# Recognition of a DUF1176 domain protein by a minibinder

The target was a DUF1176 domain-containing protein from Alphaproteobacteria. Its site consisted mostly of loops, with short stretches of strand, and mixed aromatic and charged side chains with accessible backbone.

Target sequence: MRSAAIAAVMLGILQGPALAEDAYLDDRSSPEALLQSLYNAINRKEYARAYDYFATPPAKDLEAYQKGYEDTQNVGVITGTPTAEGAAGSTYYQIPVAIRATATDGSERVFSGCYTLRLSNPQVQGSPYKPLHIEKASMKAAEGELTDVLPAQCGDGGEPAAADTVLAAAKALFKAVYANSCTLPAEDMEQPQSYAVPFNYSYDSEDTPKREARLFRFYCDRGAYNEMHVYLLANEEGGVSIVDFATPELDVQYEDGNSDGKVEDMRIIGYTAQDQLVNSDFDLDTLTITSHAKWRGVGDASSSGMWIFREGRFTLVKYEVDASYNGEIDPVTVLDYHTGP

Starting binder sequence: MVKVKLVDGELEVDLEKLELIYEGENVKIYYDEELDAVYFYNKNTGKVGVFDFKGNPPFPVEEVKKDIEELKKTGELPPIFKRLLRKLKKFL

Structure prediction before any mutation:
Amino acid sequence: MRSAAIAAVMLGILQGPALAEDAYLDDRSSPEALLQSLYNAINRKEYARAYDYFATPPAKDLEAYQKGYEDTQNVGVITGTPTAEGAAGSTYYQIPVAIRATATDGSERVFSGCYTLRLSNPQVQGSPYKPLHIEKASMKAAEGELTDVLPAQCGDGGEPAAADTVLAAAKALFKAVYANSCTLPAEDMEQPQSYAVPFNYSYDSEDTPKREARLFRFYCDRGAYNEMHVYLLANEEGGVSIVDFATPELDVQYEDGNSDGKVEDMRIIGYTAQDQLVNSDFDLDTLTITSHAKWRGVGDASSSGMWIFREGRFTLVKYEVDASYNGEIDPVTVLDYHTGP
Amino acid sequence: MVKVKLVDGELEVDLEKLELIYEGENVKIYYDEELDAVYFYNKNTGKVGVFDFKGNPPFPVEEVKKDIEELKKTGELPPIFKRLLRKLKKFL
Repeated sequence: MRSAAIAAVMLGILQGPALAEDAYLDDRSSPEALLQSLYNAINRKEYARAYDYFATPPAKDLEAYQKGYEDTQNVGVITGTPTAEGAAGSTYYQIPVAIRATATDGSERVFSGCYTLRLSNPQVQGSPYKPLHIEKASMKAAEGELTDVLPAQCGDGGEPAAADTVLAAAKALFKAVYANSCTLPAEDMEQPQSYAVPFNYSYDSEDTPKREARLFRFYCDRGAYNEMHVYLLANEEGGVSIVDFATPELDVQYEDGNSDGKVEDMRIIGYTAQDQLVNSDFDLDTLTITSHAKWRGVGDASSSGMWIFREGRFTLVKYEVDASYNGEIDPVTVLDYHTGP
Repeated sequence: MVKVKLVDGELEVDLEKLELIYEGENVKIYYDEELDAVYFYNKNTGKVGVFDFKGNPPFPVEEVKKDIEELKKTGELPPIFKRLLRKLKKFL
């Protein structure tokens, strides 16, 4: 009872979640594997092994290196796709890296950048053999998820290309909302068109620099002759949202009360918010999205819309309909406000 | 392979890879479930028309799918397909 009562209190007070020790990994066969092995060594507190992955010492000595990690509980790592370049008897690799360091107090810091790795050509090496090793690292503090801060690539000098975190956020939102309702293959849907869109608010002065939004057109679905698109917009405040398009709802009256007859009357009876457009395109010169939905393949029945980018949002300004199915291309304008951005 | 005329080009389609859902005296009807598209083949001219139901408000996809299932069971053209065929006659 004496030890059990004290141990229960001490266990209750002293216990936090225990982190499992990583399995040993020492793999120099690829750039990715080497970096995984580096941080595996750090997480296992095998600082001599971590130190030895560097061609040039990463610190004054091993003791200084170990001291630099004294407040680190764990480091998570992801890597990007390495690039390779041959030079004077060596292969140099540049590889994007992002890490999350969890301190012993539970706080987290994120870093991203590039590692430069070197493999001397085995045919020109002497004894002892020098396997793949780290030449240098260029890592900077970053904010966000690892996949968002990972550089897209590393330049020949190991300079990171800035990650397009807005594009990454747009892809993530599109996937979260449309993965089950869009039917195109994932690779098609992961290649949106991207635009940097200049605009102003009506309260901006002539001296206010042009503001910039980011617009993304995603492929969602395809029929035999219609293609469906979804638009995502990032405003200056960094949020990505789905664009909804005001779309006229029509009442078409045909002769004899069926769609085989001539169009007797056509009127707008309301508007719906549509998050998909058919056969749409964005024109950066006019800041305009147009759509053209074919009601049949020969195109003699259709609807077309025009939305302009104004005040940081898309506004319906024109809509045309040909409901006739008569073999002629003769659309009727059902609204046109004649306004621009 | 057959050619289907569109307003801005042509589409080549291998009808032998599509499900035949109706055959009448003058027309065959094929269905592509992946595209939600129906092809009308004129047996006399060899011309083909197409209607695409996906993402197009005039043709609600789920109602068309129900009509296709009923067509397969009964062999009778649903009213919407009769209307679509009449609309295509000028071009087939």

The binder was 92 residues long, and every residue named here with a higher number belongs to the target, the rest to the binder. Each round made one or more replacements in the working design, the best design up to that point. All structures and binding outcomes were computed, and none was measured.

## The edges of the site around Y225, K294 and R296

Round 1 combined L to F at position 6 with F to L at position 51, and predicted binding was reduced. In the starting binder, loop residue L6 lay against target Y225 and G297, while strand residue F51 rested on R296. The variant could not be placed reliably, so neither replacement could be singled out.

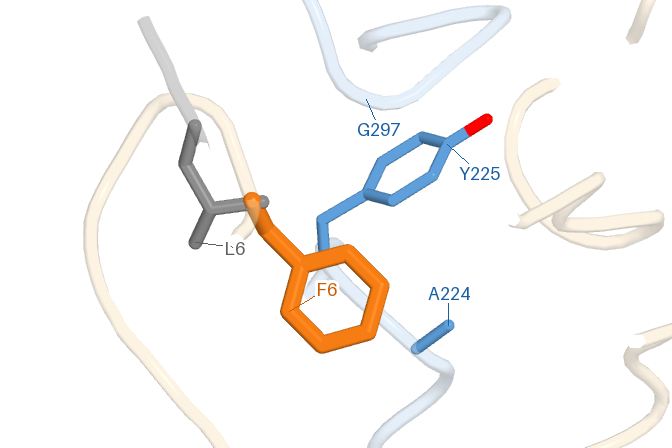
L to F at position 6 beside target A224, Y225 and G297, with the old side chain gray, the new one orange and target residues blue. Each close-up shows one of several predicted models, with close polar atoms joined by dashes; the text follows the consensus of the predictions, so the two can differ.

Round 2, D to S at position 8 with R to Y at position 83, came out behind in the prediction. Loop residue D8 had formed a salt bridge with target K294, whereas R83, on the second helix, only grazed S259 and D260. Losing the charge at position 8 was a plausible cause, but no dependable pose confirmed it.

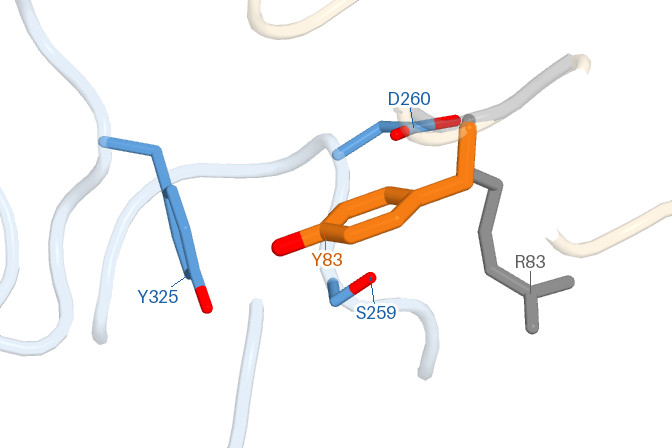
R to Y at position 83, laid onto the earlier pose near target S259, D260 and Y325.

In round 3, V to E at position 7 was predicted to be highly advantageous. The loop valine had simply touched target V298 and G299. Glutamate kept those contacts, reached I329, and formed a hydrogen bond with H292 and a salt bridge with K294, while its backbone bonded to that of G297. Elsewhere, binder K5 met V298 and the K54 backbone bonded to N226. A longer, acidic side chain apparently reached polar partners that valine could not use. This became the working design.

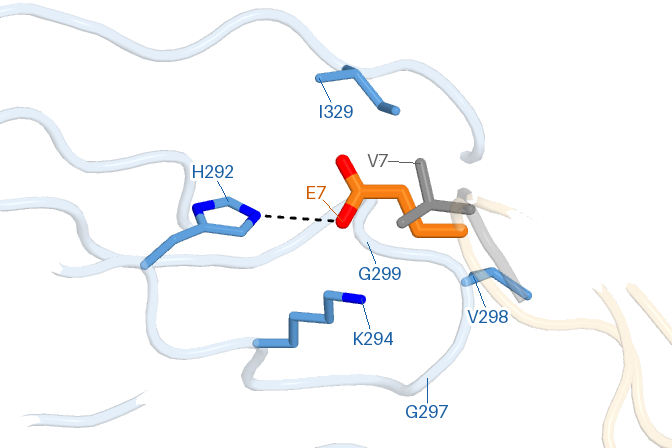
V to E at position 7 among target H292, K294, G297, V298, G299 and I329.

## The A224 loop and the surface facing the second helix

Round 4 brought A to F at position 37 and F to L at position 91, and predicted binding was greatly reduced. Strand residue A37 had lain just within reach of target A224, and helix residue F91 had covered R296 and G327. Crowding at the first site or lost aromatic contact at the second could have been responsible, but the variant had no reliable pose.

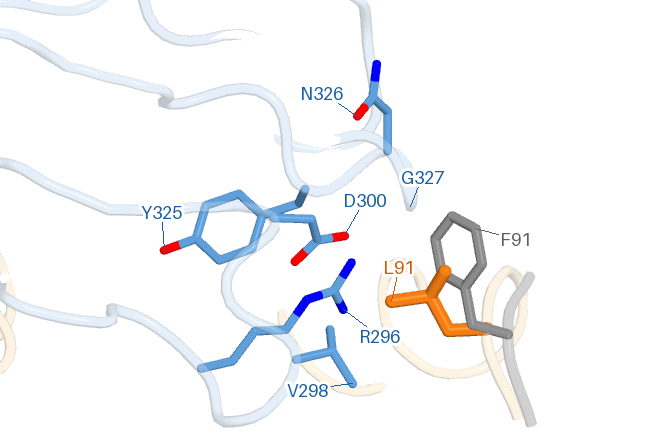
F to L at position 91 near target R296, V298 and G327.

Round 5 changed D to V at position 52, L to F at position 88 and F to L at position 91, a set expected to hurt badly. Strand residue D52 had nestled against target G223 to Y225 and hydrogen-bonded to the backbone of A224, Y225 and N226, which a valine side chain cannot do. L88 had only brushed R296. With F91 also replaced and no trustworthy pose, the loss could not be assigned to position 52 alone.

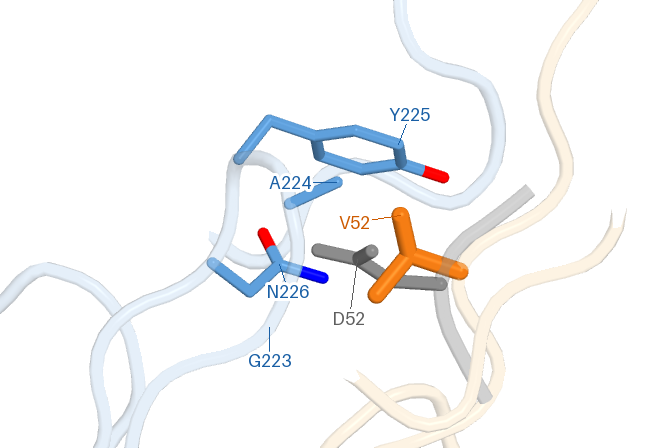
D to V at position 52, laid onto the earlier pose beside target G223, A224, Y225 and N226.

In round 6, A to G at position 37 was predicted to be damaging. The faint contact with target A224 disappeared, as did that between binder K5 and V298. Glycine generally suits strands poorly, so the alanine may have mattered more for supporting the binder's sheet than for touching the target.

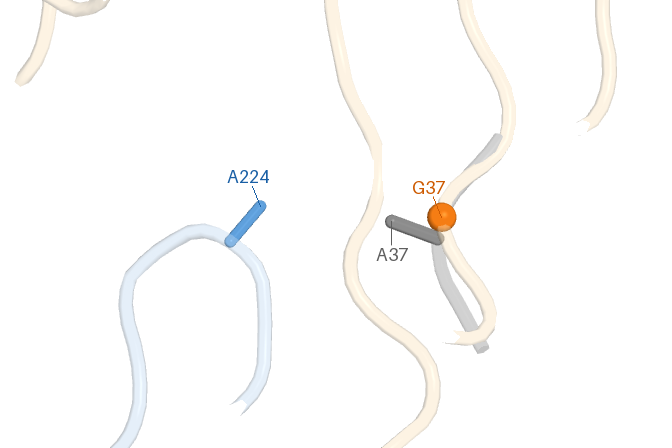
A to G at position 37 beside target A224.

Round 7 combined D to G at position 8, L to M at position 88 and K to R at position 90, and came out far behind in the prediction. L88 and K90 had made only marginal contact with target R296 and D260, respectively. Suspicion again fell on removing the D8 salt bridge to K294, although the variant could not be placed with confidence.

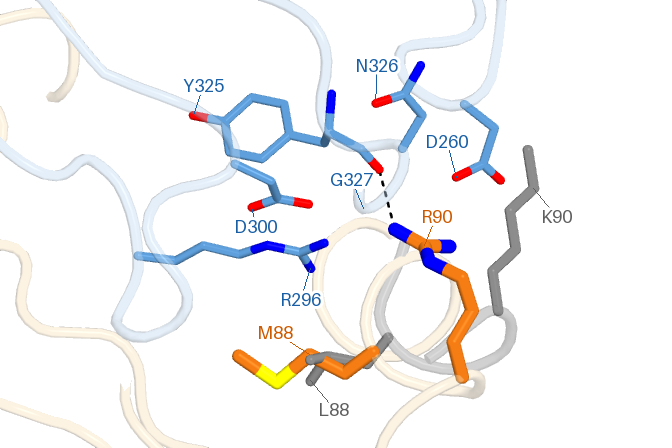
K to R at position 90 and L to M at position 88, with target D260, R296, Y325 and N326.

## The surfaces around K294 and W295

With V to I at position 4 and E to F at position 7, round 8 reduced predicted binding. Position 4 made no steady target contact in either form. Phenylalanine still lay against target V298 and I329 but lacked glutamate's bonds to H292, K294 and G297, suggesting that nonpolar contact could not substitute for them.

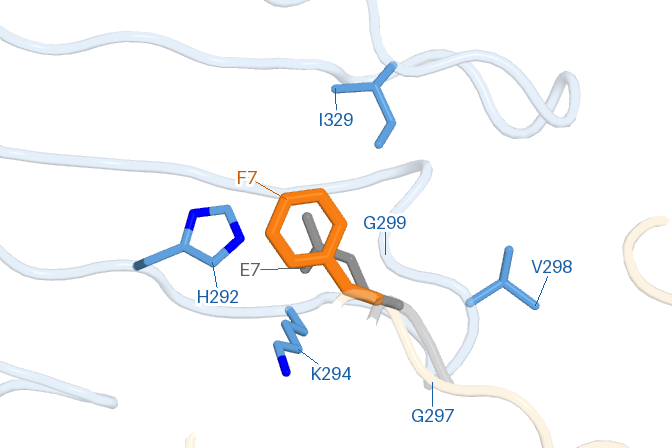
E to F at position 7 near target H292, K294, V298 and I329.

Round 9, P to I at position 58 with K to Y at position 87, was predicted to be severely damaging. Loop residue P58 had rested on target W295. Helix residue K87 had lain along Y325, bonding to the S259 backbone and, through its own backbone, to R296. A rigid ring may have fitted poorly in place of the flexible lysine, but no reliable pose showed which replacement mattered.

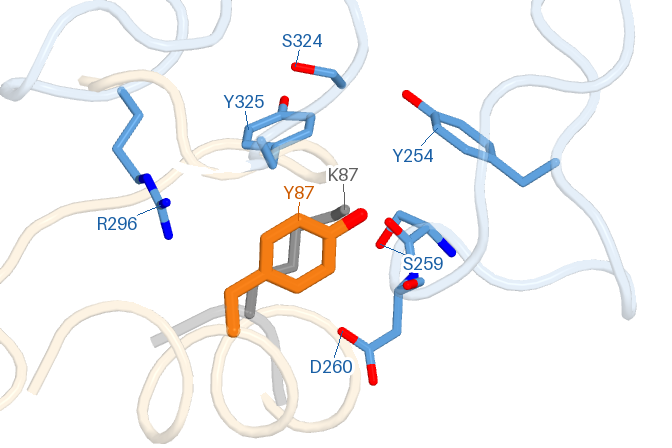
K to Y at position 87, laid onto the earlier pose near target S259, R296 and Y325.

In round 10, E to I at position 7 came out far behind in the prediction. Isoleucine touched target V298, G299, D300 and I329 but lost H292 and K294. Its backbone bond moved from G297 to V298, and binder L6 left Y225. A new bond from K54 to T183 evidently did not compensate. This single replacement strengthened the case for glutamate's polar contacts.

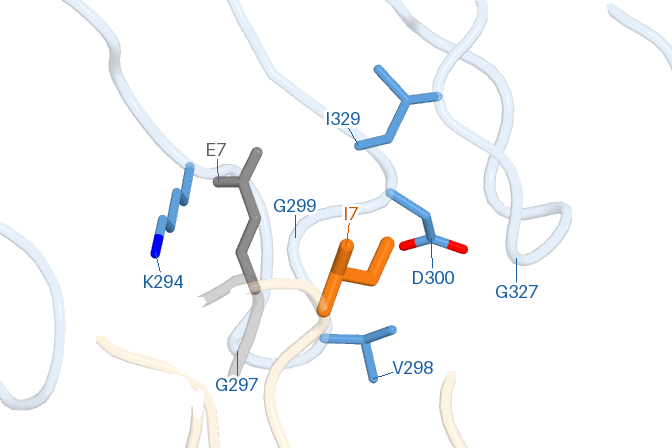
E to I at position 7 near target K294, G297, V298, D300 and I329.

Round 11 changed E to D at position 7, P to V at position 57 and P to E at position 58, and was expected to hurt. Aspartate retained the salt bridge to target K294 but missed H292 and I329, consistent with its shorter reach. V57 settled on W295 as N56 left it, E58 exchanged W295 for a hydrogen bond to Y325, and K54 lost M228. Charge alone seemed insufficient at position 7, though removing both prolines may also have loosened their loop.

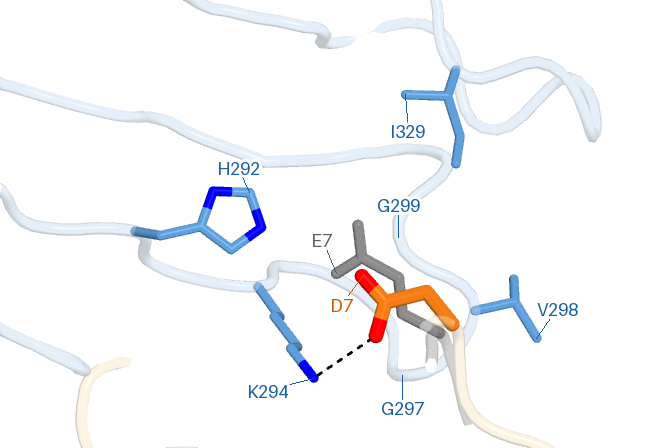
E to D at position 7 near target H292, K294, G297 and I329.

Round 12 introduced L to Q at position 6, G to S at position 55 and R to H at position 86, and predicted binding was sharply reduced. Each new side chain made a hydrogen bond: Q6 to target K294, S55 to N226 and H86 to D260. However, the leucine's contacts with Y225 and G297 vanished, and E7 lost its hold on K294. The added bonds may have come at the expense of more valuable interactions.

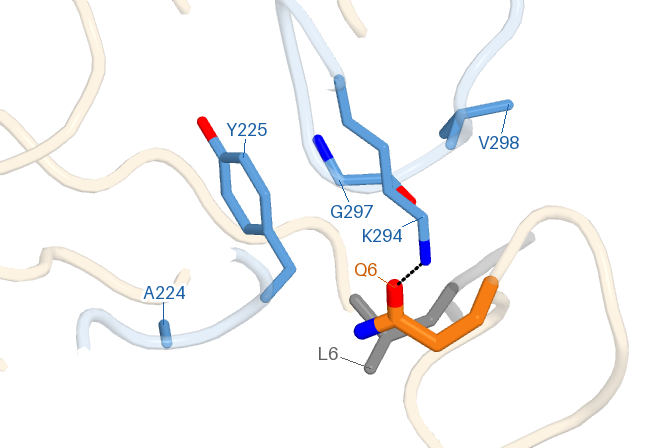
L to Q at position 6 near target Y225, K294 and G297.

## The R222 edge and the region between Y225 and A293

Round 13 paired K to P at position 5 with L to D at position 35, and predicted binding was improved. Position 5 still touched target V298 and position 35 still touched G223, while binder R86 gained contact with D260. These small differences did not readily explain the result. Proline may have steadied the adjoining loop, or aspartate may have suited the nearby positive charge of R222. Both replacements entered the working design.

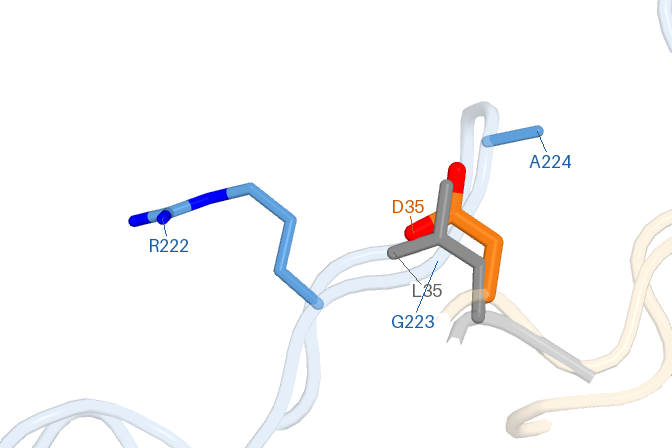
L to D at position 35 beside target R222, G223 and A224.

Round 14 changed F to Q at position 51, G to V at position 55 and P to E at position 58, and came out ahead in the prediction. Q51 traded contact with target R296 for hydrogen bonds to Y225 and the W295 backbone. V55 sat against V278 and A293, which glycine had scarcely reached, and E58 left W295 to bond with S259. Binder D35 gained a salt bridge to R222, although P5 lost V298 and K54 lost bonds to R222 and N226. Better filling and polar pairing probably contributed, but no replacement was isolated, and E58 had also appeared in the unfavorable round 11. All three were carried forward.

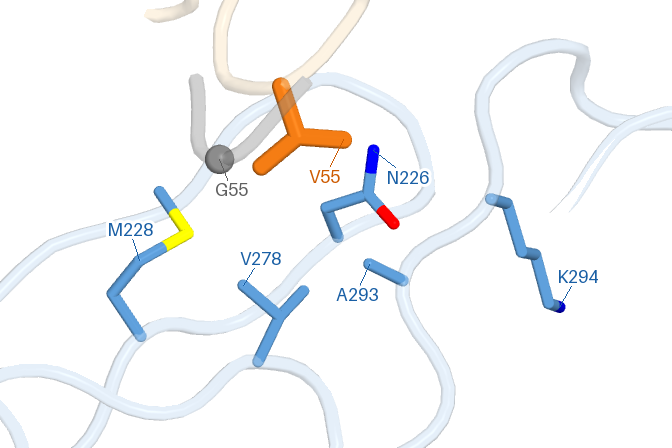
G to V at position 55 among target N226, M228, V278 and A293.

In round 15, V to F at position 50, Q to K at position 51 and L to I at position 88 were together predicted to be strongly damaging. F50 touched target A224 as well as Y225, and I88 met R296, while K51 kept the W295 backbone bond but lost Y225. The binder shifted, separating D35 from R222 and G223 and breaking the bond from D52 to the Y225 backbone. Extra bulk beside Y225 may have displaced it.

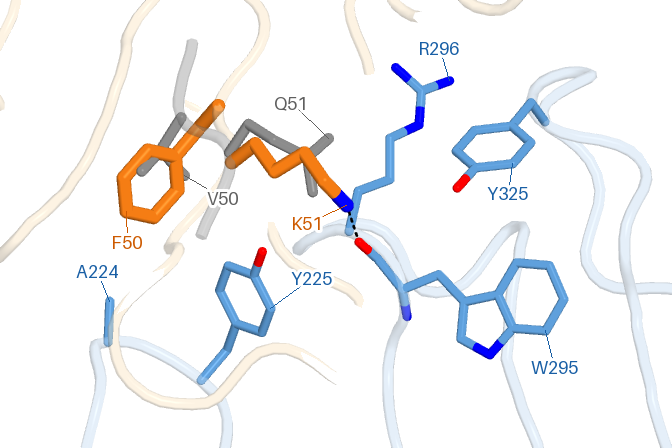
Q to K at position 51 and V to F at position 50 near target A224, Y225, W295 and R296.

## The interface as a whole

The best design was that of round 14, which came out far ahead of the start in the prediction and had a confidently modelled interface. Its new residues were P5, E7, D35, Q51, V55 and E58.

Final binder sequence: MVKVPLEDGELEVDLEKLELIYEGENVKIYYDEEDDAVYFYNKNTGKVGVQDFKVNPEFPVEEVKKDIEELKKTGELPPIFKRLLRKLKKFL

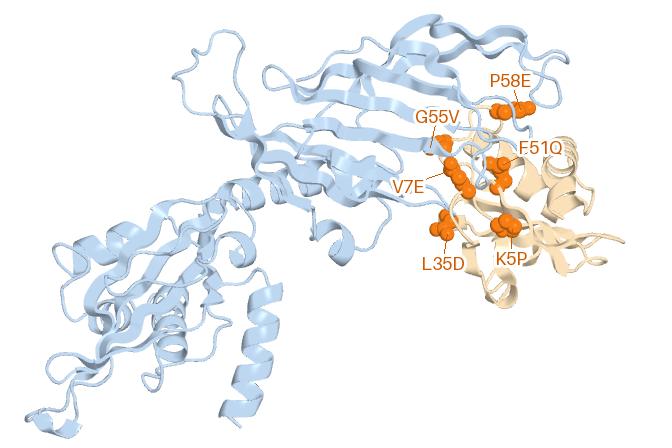
The final complex, with the target pale blue, the binder pale orange and side chains that differ from the start as orange spheres.

The predictions most clearly favored glutamate at binder position 7, long enough to bond with target H292 while lying against K294, V298 and I329. In the final model, the salt bridge to K294 came from neighboring D8. Evidence from combined replacements also favored leucine at position 6 and valine at position 50 against Y225, aspartate at position 52 for the A224 loop backbone, and lysine at position 87 and phenylalanine at position 91 on the helix. Around these, the preferred design placed an acid at position 35 beside R222, a neutral hydrogen-bonding group at position 51 and a small nonpolar side chain at position 55.

The predictions disfavored nonpolar residues at position 7 and glycine at position 37. With less certainty about the individual cause, they also went against variants that shortened E7, removed the acid at position 8 or 52, or added aromatic bulk beside target A224 and Y225.